# Tuning a minibinder against a Microbacterium AIG2-like protein

The target is a gamma-glutamylcyclotransferase AIG2-like domain-containing protein from Microbacterium: MADAEHLLFTYGTLQFAEVQLDTFGRLVAGESDVLPGYTIDYVEIEDARVVDLSGLSVHPVLRETGNPVDKVVGKVLYVTAEELDAADEYEVSLYRRTAVTLASGRTAWVYVG

The starting binder has 67 residues and three helices: SEEEARRELIEKIEPILARINRAARNGDMDALERAFVALKQLERGAESPADRELARTVFRSARRLFP

The predicted pose of the binder on its target:
């Protein structure tokens, strides 16, 4: 069994089986969890070429508020170091990875804008 | 023809992307997941390696906007 050394909190498509298969090559174990002190804003994509290529007009922006009533629902995924590297290669052009404390008390990685 | 197949693929992709945009605005994760499944199905059914890569690129470009 692979040693899942890292926790990755996802609030988006990494929750989906097809995305996990495409990103990791396998379905990864995960559990529902909550990220307190953050909110998701959906903002217009300003770059017309990005809109034309993707067809999308909005994207989520995870914003730290520091307010305990704000929270983001998602899943914590149990990933290996190699799987975290695979997610990084995919996400780092648009997001950066930072460590957070989830409502469960666990420390996990999350991609923020 | 290759041009016709490419055009037909693009015509199938466009409404799926519209579904993704609406699902994201509404926070509807089930609808969002179904739309990504539909994109993967277009990739799997593509008639040529070039069309398959186009569908894969659309899938990957769209999903990275939602980590």
């Amino acid at each position: 069994m692979a040693d899942a050394e890292h926790l990755l909190f996802t609030y988006g498509t990494l929750q989906f089986a097809e995305v996990q298969l495409d990103t990791f090559g396998r379905l990864v174990a995960g559990e529902s969890d909550v990220l307190p002190g953050y909110t998701i804003d959906y903002v217009e994509i300003e770059d017309a070429r990005v809109v034309d290529l993707s067809g999308l007009s909005v994207h989520p922006v995870l914003r730290e508020t520091g307010n305990p009533v704000d929270k983001v629902v998602g899943k914590v995924l149990y990933v290996t170091a190699e799987e975290l590297d695979a997610a990084d290669e995919y996400e780092v052009s648009l997001y950066r990875r930072t460590a957070v404390t989830l409502a469960s008390g666990r420390t996990a990685w999350v991609y923020v804008g | 023809s290759e041009e016709e197949a490419r055009r037909e693929l693009i015509e199938k992709i466009e409404p799926i992307l519209a579904r993704i945009n609406r699902a994201a605005r509404n926070g509807d994760m089930d609808a969002l997941e179904r739309a990504f499944v539909a994109l993967k199905q277009l990739e799997r059914g593509a008639e040529s390696p070039a069309d398959r890569e186009l569908a894969r690129t659309v899938f990957r470009s769209a999903r990275r906007l939602f980590p």

Binder helix 1 lies along target S54–V58, helix 2 covers target F16 and E18, and helix 3 runs past target V19, D22 and Y90. The binder's tail, F66 and P67, reaches target T10–T13. Every structure and binding effect here is a computational prediction, not a measurement. Mutations always refer to the binder, and each variant is compared with the current lead, initially the starting design.

## The flanks and the tail

E33R with S61L leaves a weaker predicted binder. R33 still rests on target F16, while L61 grazes target V50 instead of L53. Binder N21 and R25 each lose a hydrogen bond to target S57, but these small shifts don't single out a cause.

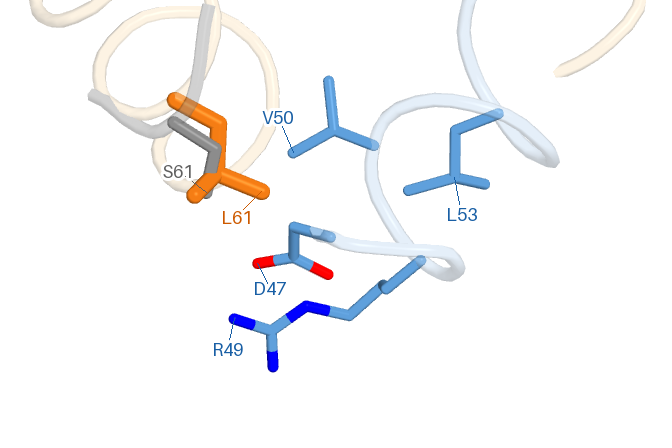
S61L beside target V50 and L53, with the old side chain gray, the new one orange and target residues blue. Throughout, dashed lines are the polar contacts of just the one model drawn; the discussion ignores those that don't recur across predictions.

Flagging F66H with P67D: predicted binding is much looser than the current lead's. The model cannot place this variant reliably. Originally, F66 lies against target T13, L56 and P60, and P67 nestles among target Y11, E91, Y95 and Y111. Polar replacements probably suit these largely nonpolar surroundings poorly, and aspartate may also be repelled by E91.

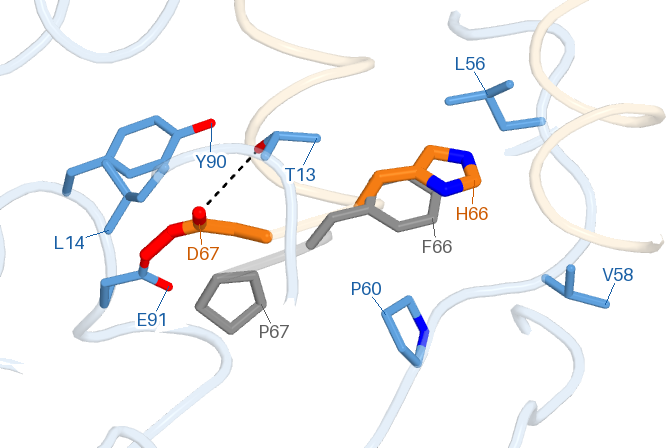
F66H and P67D with target T13, L56, P60 and E91.

## Helix 1 and the target's S57 loop

Let's talk about R25N with E33F, which hurts predicted binding badly. The shorter N25 gives up arginine's hydrogen bond to target S57 and only brushes V58, while F33 keeps the contact with target F16. Binder K40 also loses target E18 and its salt bridge to D22, so the damage may lie away from either mutation.

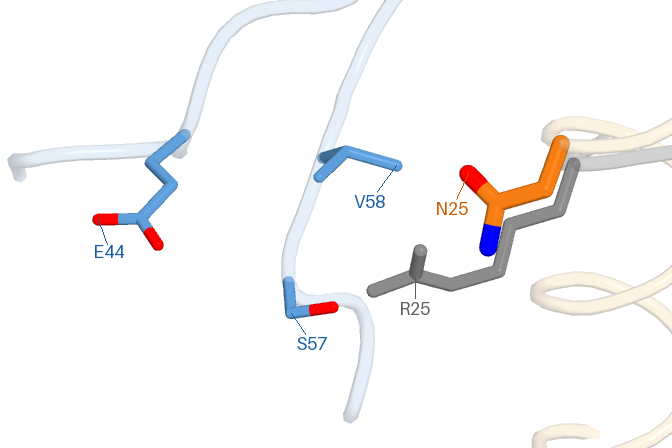
R25N near target S57 and V58.

The variant with A24N and E33T shows a large loss in predicted affinity. N24 only skims target Y42, V58 and P60, and T33 stays on target F16. Binder N21 and R25 stop hydrogen bonding to target S57. The cause is unclear, though threonine's poor fit in helices could contribute.

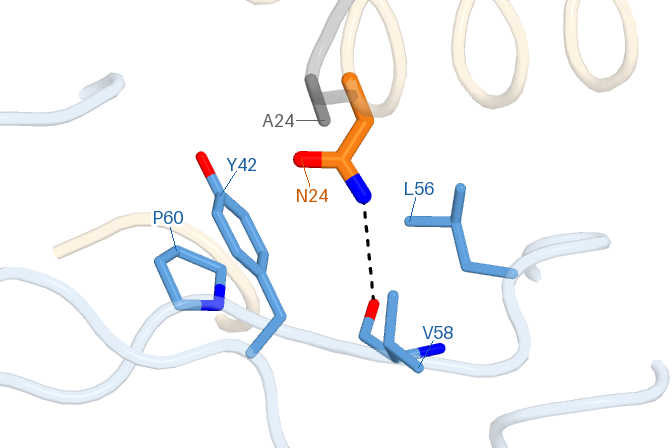
A24N near target Y42, V58 and P60.

According to the prediction, N21D with K40I makes the binder worse at holding the target. N21 sits on target L56 and hydrogen bonds to S57, whereas D21 hardly reaches either. I40 keeps target E18 but cannot form lysine's salt bridge to D22. Both mutations also make the binder more negative, which plausibly suits this acidic target less well.

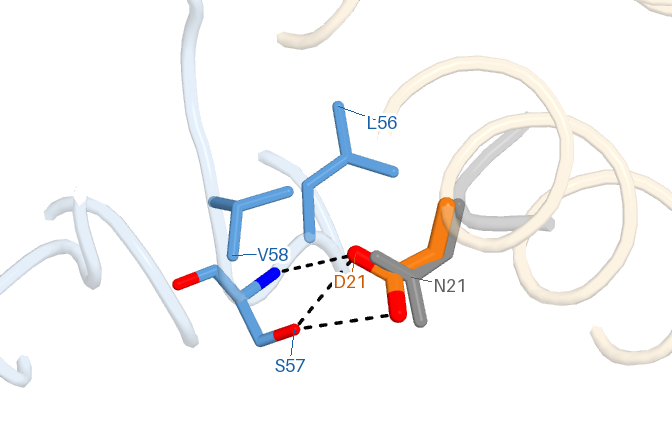
N21D beside target L56, S57 and V58.

## Around target F16 and D22

Given R60M and R63L, the variant is expected to fall short of the current lead in binding. Both salt bridges from these positions to target D22 disappear, although binder R56 forms a replacement. M60 retains target Y90, and L63 retains V19 and the backbone hydrogen bond to T13. Lost charge pairing may matter, but the two arginines need not matter equally.

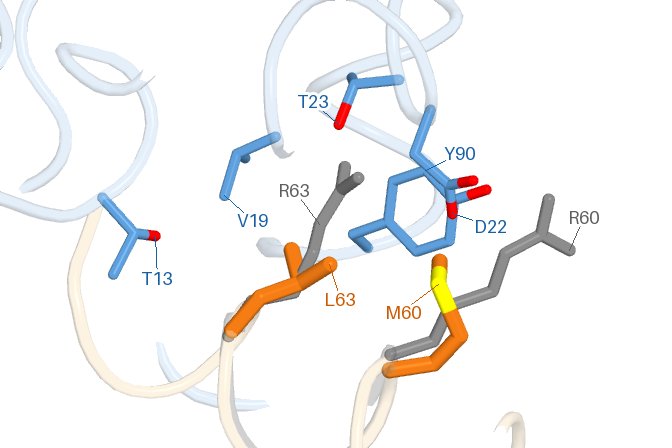
R60M and R63L with target V19, D22, T23 and Y90.

L32R with R60K leaves a far weaker predicted binder, with no dependable placement on the target. K60 preserves the positive charge that paired with target D22, whereas R32 puts a charge where leucine covered target F16. That makes L32R the likelier culprit on chemical grounds, though it isn't tested alone.

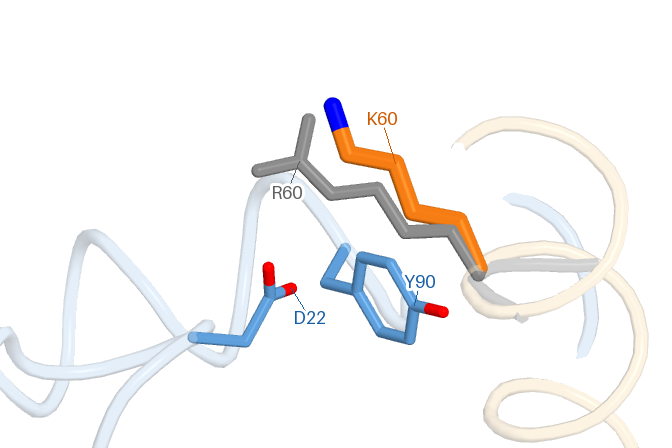
R60K near target D22 and Y90, with the variant overlaid on the earlier design's pose.

Flagging F36Y with F59M: the model suggests much looser binding. Y36 leaves target T13 and F16 for E18 and V19, and hydrogen bonds to D22. M59 loses phenylalanine's hold on target E18, V19 and D22, and binder R60 loses its salt bridge. A new hydrogen bond apparently cannot make up for the disrupted packing.

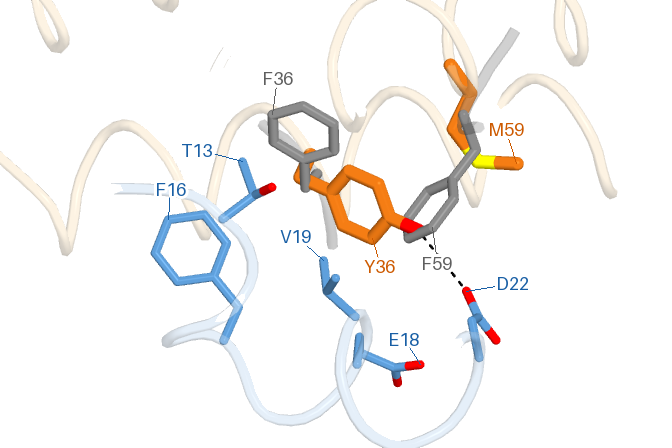
F36Y and F59M with target T13, F16, E18, V19 and D22.

Next, L32I with F59Y sharply reduces predicted binding. I32 still meets target F16, but binder F36 no longer does, and Y59 makes only glancing contact with target E18, V19 and D22. This patch may have little room for an added hydroxyl, although isoleucine's branching could also disturb helix 2.

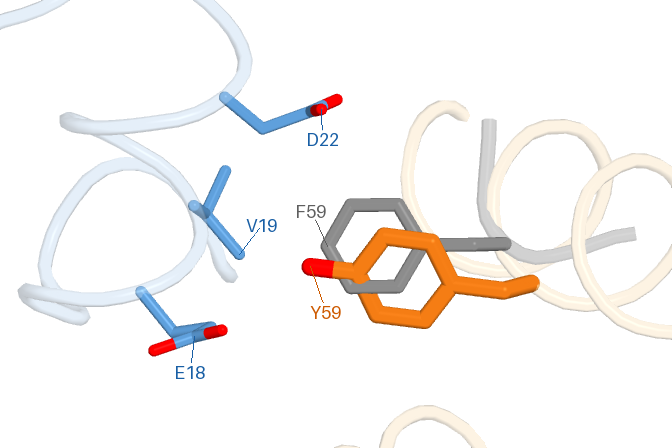
F59Y facing target E18, V19 and D22.

## The end of helix 3

The variant with N21Y and R64L shows a loss in predicted affinity. Y21 keeps target L56 but drops the hydrogen bonds to S57. L64 stays on target Y90, trading arginine's hydrogen bond to S93 for L94 contact and a backbone bond to Y90. The contacts don't settle which mutation is responsible.

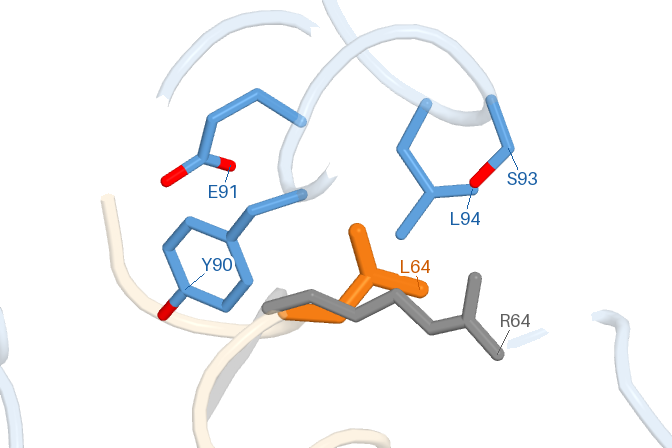
R64L among target Y90, S93 and L94.

According to the prediction, F36W with L65M makes the binder much worse at holding the target. Yet both residues touch more of it: W36 adds target V19, and M65 adds I45, V50 and H59. Binder F59 loses target E18, perhaps crowded by the tryptophan. More contact need not mean a better fit.

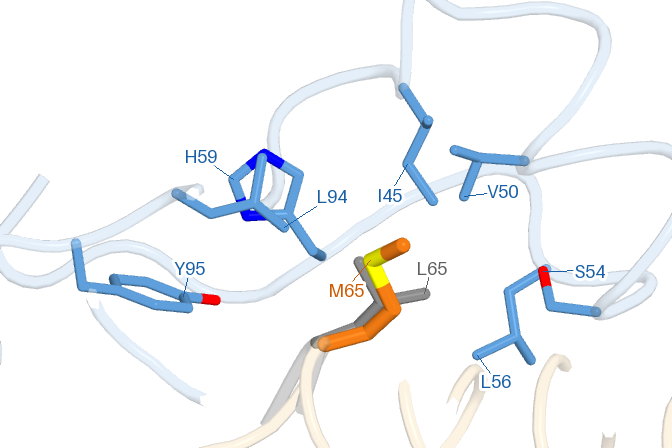
L65M among target I45, V50, L56, H59 and L94.

Given R64I and F66L, the variant is expected to roughly equal the current lead in binding, and is not adopted. I64 keeps target Y90 without the hydrogen bond to S93. L66 reproduces phenylalanine's contacts with target T13, L56 and P60, including the backbone hydrogen bonds. Position 66 seems to need hydrophobic bulk rather than an aromatic ring.

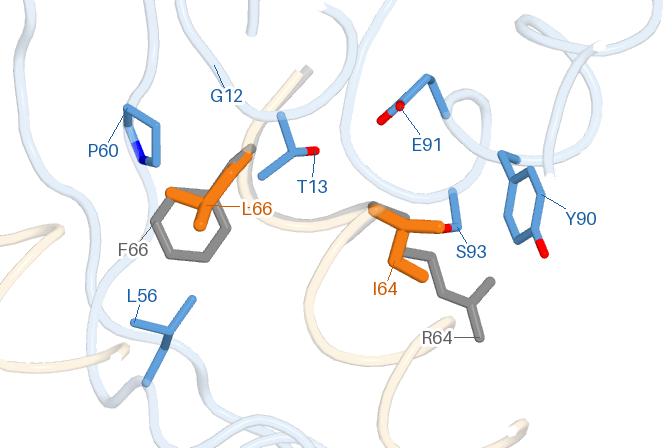
R64I and F66L with target T13, L56, P60, Y90 and S93.

## Along the rim and the face of helix 3

R25E with L54Y leaves a stronger predicted binder, which becomes the current lead. Neither E25 nor Y54 holds a lasting target contact, and the hydrogen bonds from binder positions 21 and 25 to target S57 vanish. Binder L65 picks up target H59, but the contacts don't really explain the gain. It does suggest that the S57 bonds are dispensable, and so a poor explanation for earlier losses.

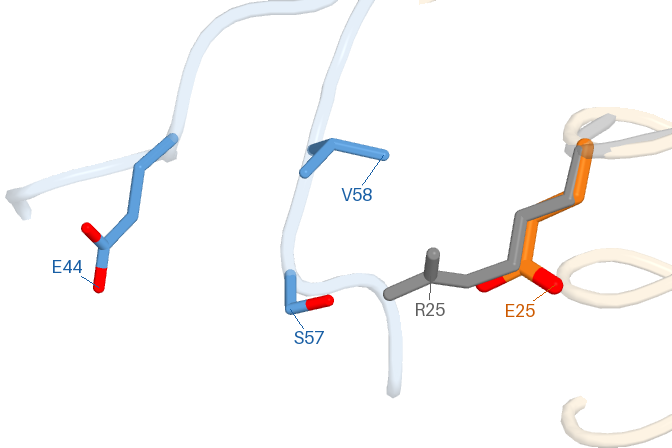
R25E near target E44, S57 and V58.

Flagging L32M with R63A: predicted binding is tighter, and both carry forward. M32 keeps target F16. A63 sheds arginine's links to target D22 and T23 but retains V19 and the backbone bond to T13, while binder R56 pairs with D22. R63L lost these same links, so that earlier decline may owe more to R60M or to leucine's bulk.

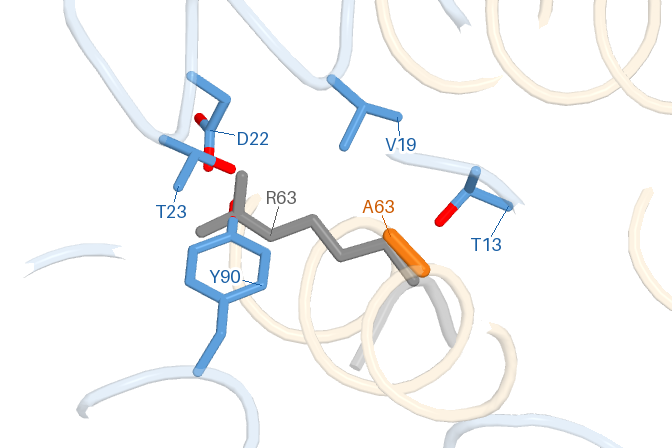
R63A with target T13, V19, D22, T23 and Y90.

Now consider S61A with A62S, which helps predicted binding and joins the current lead. A61 rests on target L53, as serine does in the preceding design, and S62 just grazes L53 and S54. Binder T57 gains target L53, while binder R56 loses its salt bridge. A small, nonpolar, helix-favoring alanine plausibly suits the leucine opposite, though its effect isn't isolated.

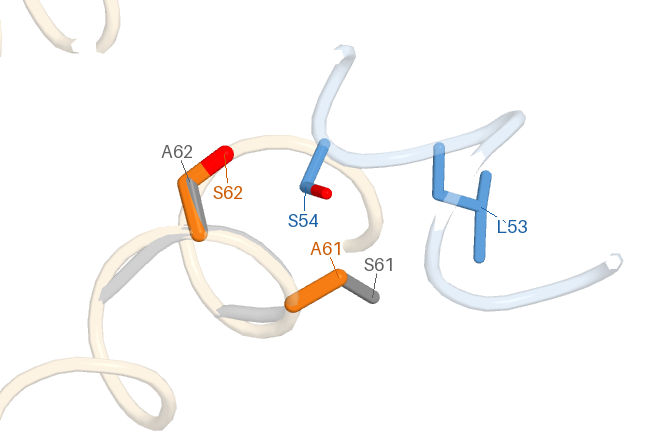
S61A and A62S beside target L53 and S54.

The variant with S48L and S62A shows about the same predicted affinity, so the current lead stands. Loop position 48 stays clear of the target either way, and the restored A62 settles against target S54. This hints that S61A mattered more than A62S, unless S48L masks a difference.

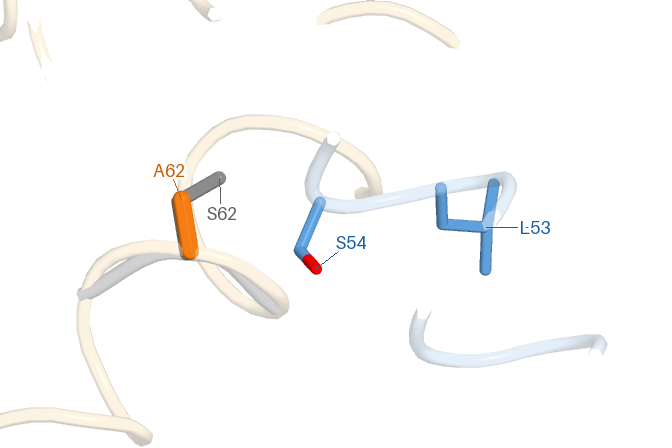
S62A beside target L53 and S54.

According to the prediction, N21W with F59Y makes the binder far worse at holding the target. W21 spreads from target L56 onto Y42 and V58, but Y59 loses E18 and V19, keeping only D22. This echoes the other F59Y variant, pointing toward the tyrosine without clearing the tryptophan.

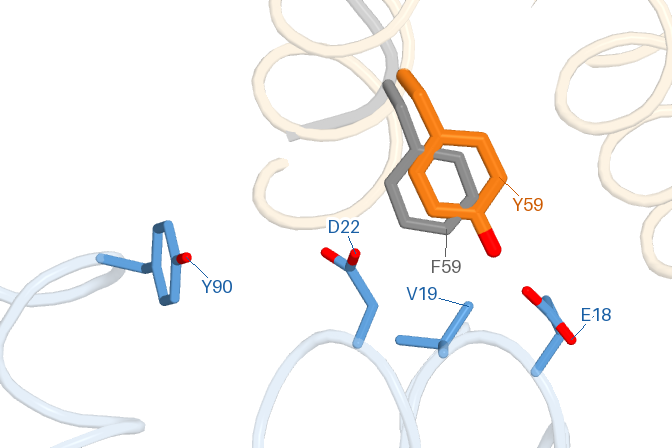
F59Y with target E18, V19, D22 and Y90.

## What this target wants

The best design carries R25E, L32M, L54Y, S61A, A62S and R63A. It has a confidently modelled interface and is predicted to bind far better than the start: SEEEARRELIEKIEPILARINRAAENGDMDAMERAFVALKQLERGAESPADREYARTVFRASARLFP

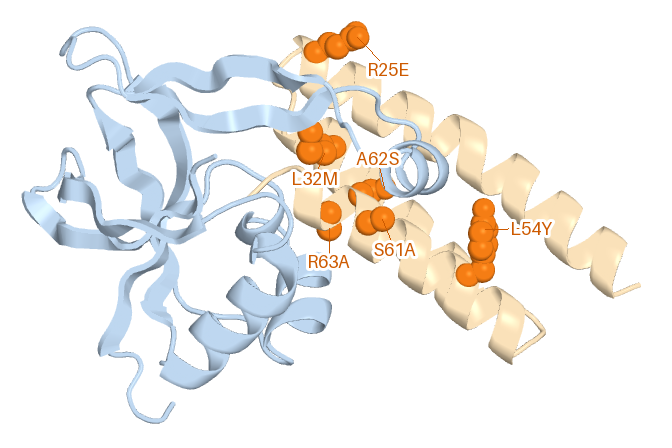
The final complex, with the target pale blue, the binder pale orange and side chains that differ from the start as orange spheres.

The predictions favor a hydrophobic center: binder M29, M32 and F36 around target F16, F59 over target E18 and V19, and L65 against target L56. The tail seems to need phenylalanine or leucine at 66, its backbone bonded to target T13, followed by P67 among the target's tyrosines.

Binder K40, R44 and R60 supply positive charge opposite target E18 and D22. Small side chains suit binder positions 61–63, while hydrogen bonds to target S57 and S93 appear optional.

Avoid polar replacements in the tail, charge at binder position 32, and swapping out F36 or F59. Variants changing binder N21, E33 or R60 also consistently lose predicted affinity. Since every mutation comes in a pair, these single-position preferences remain inferences.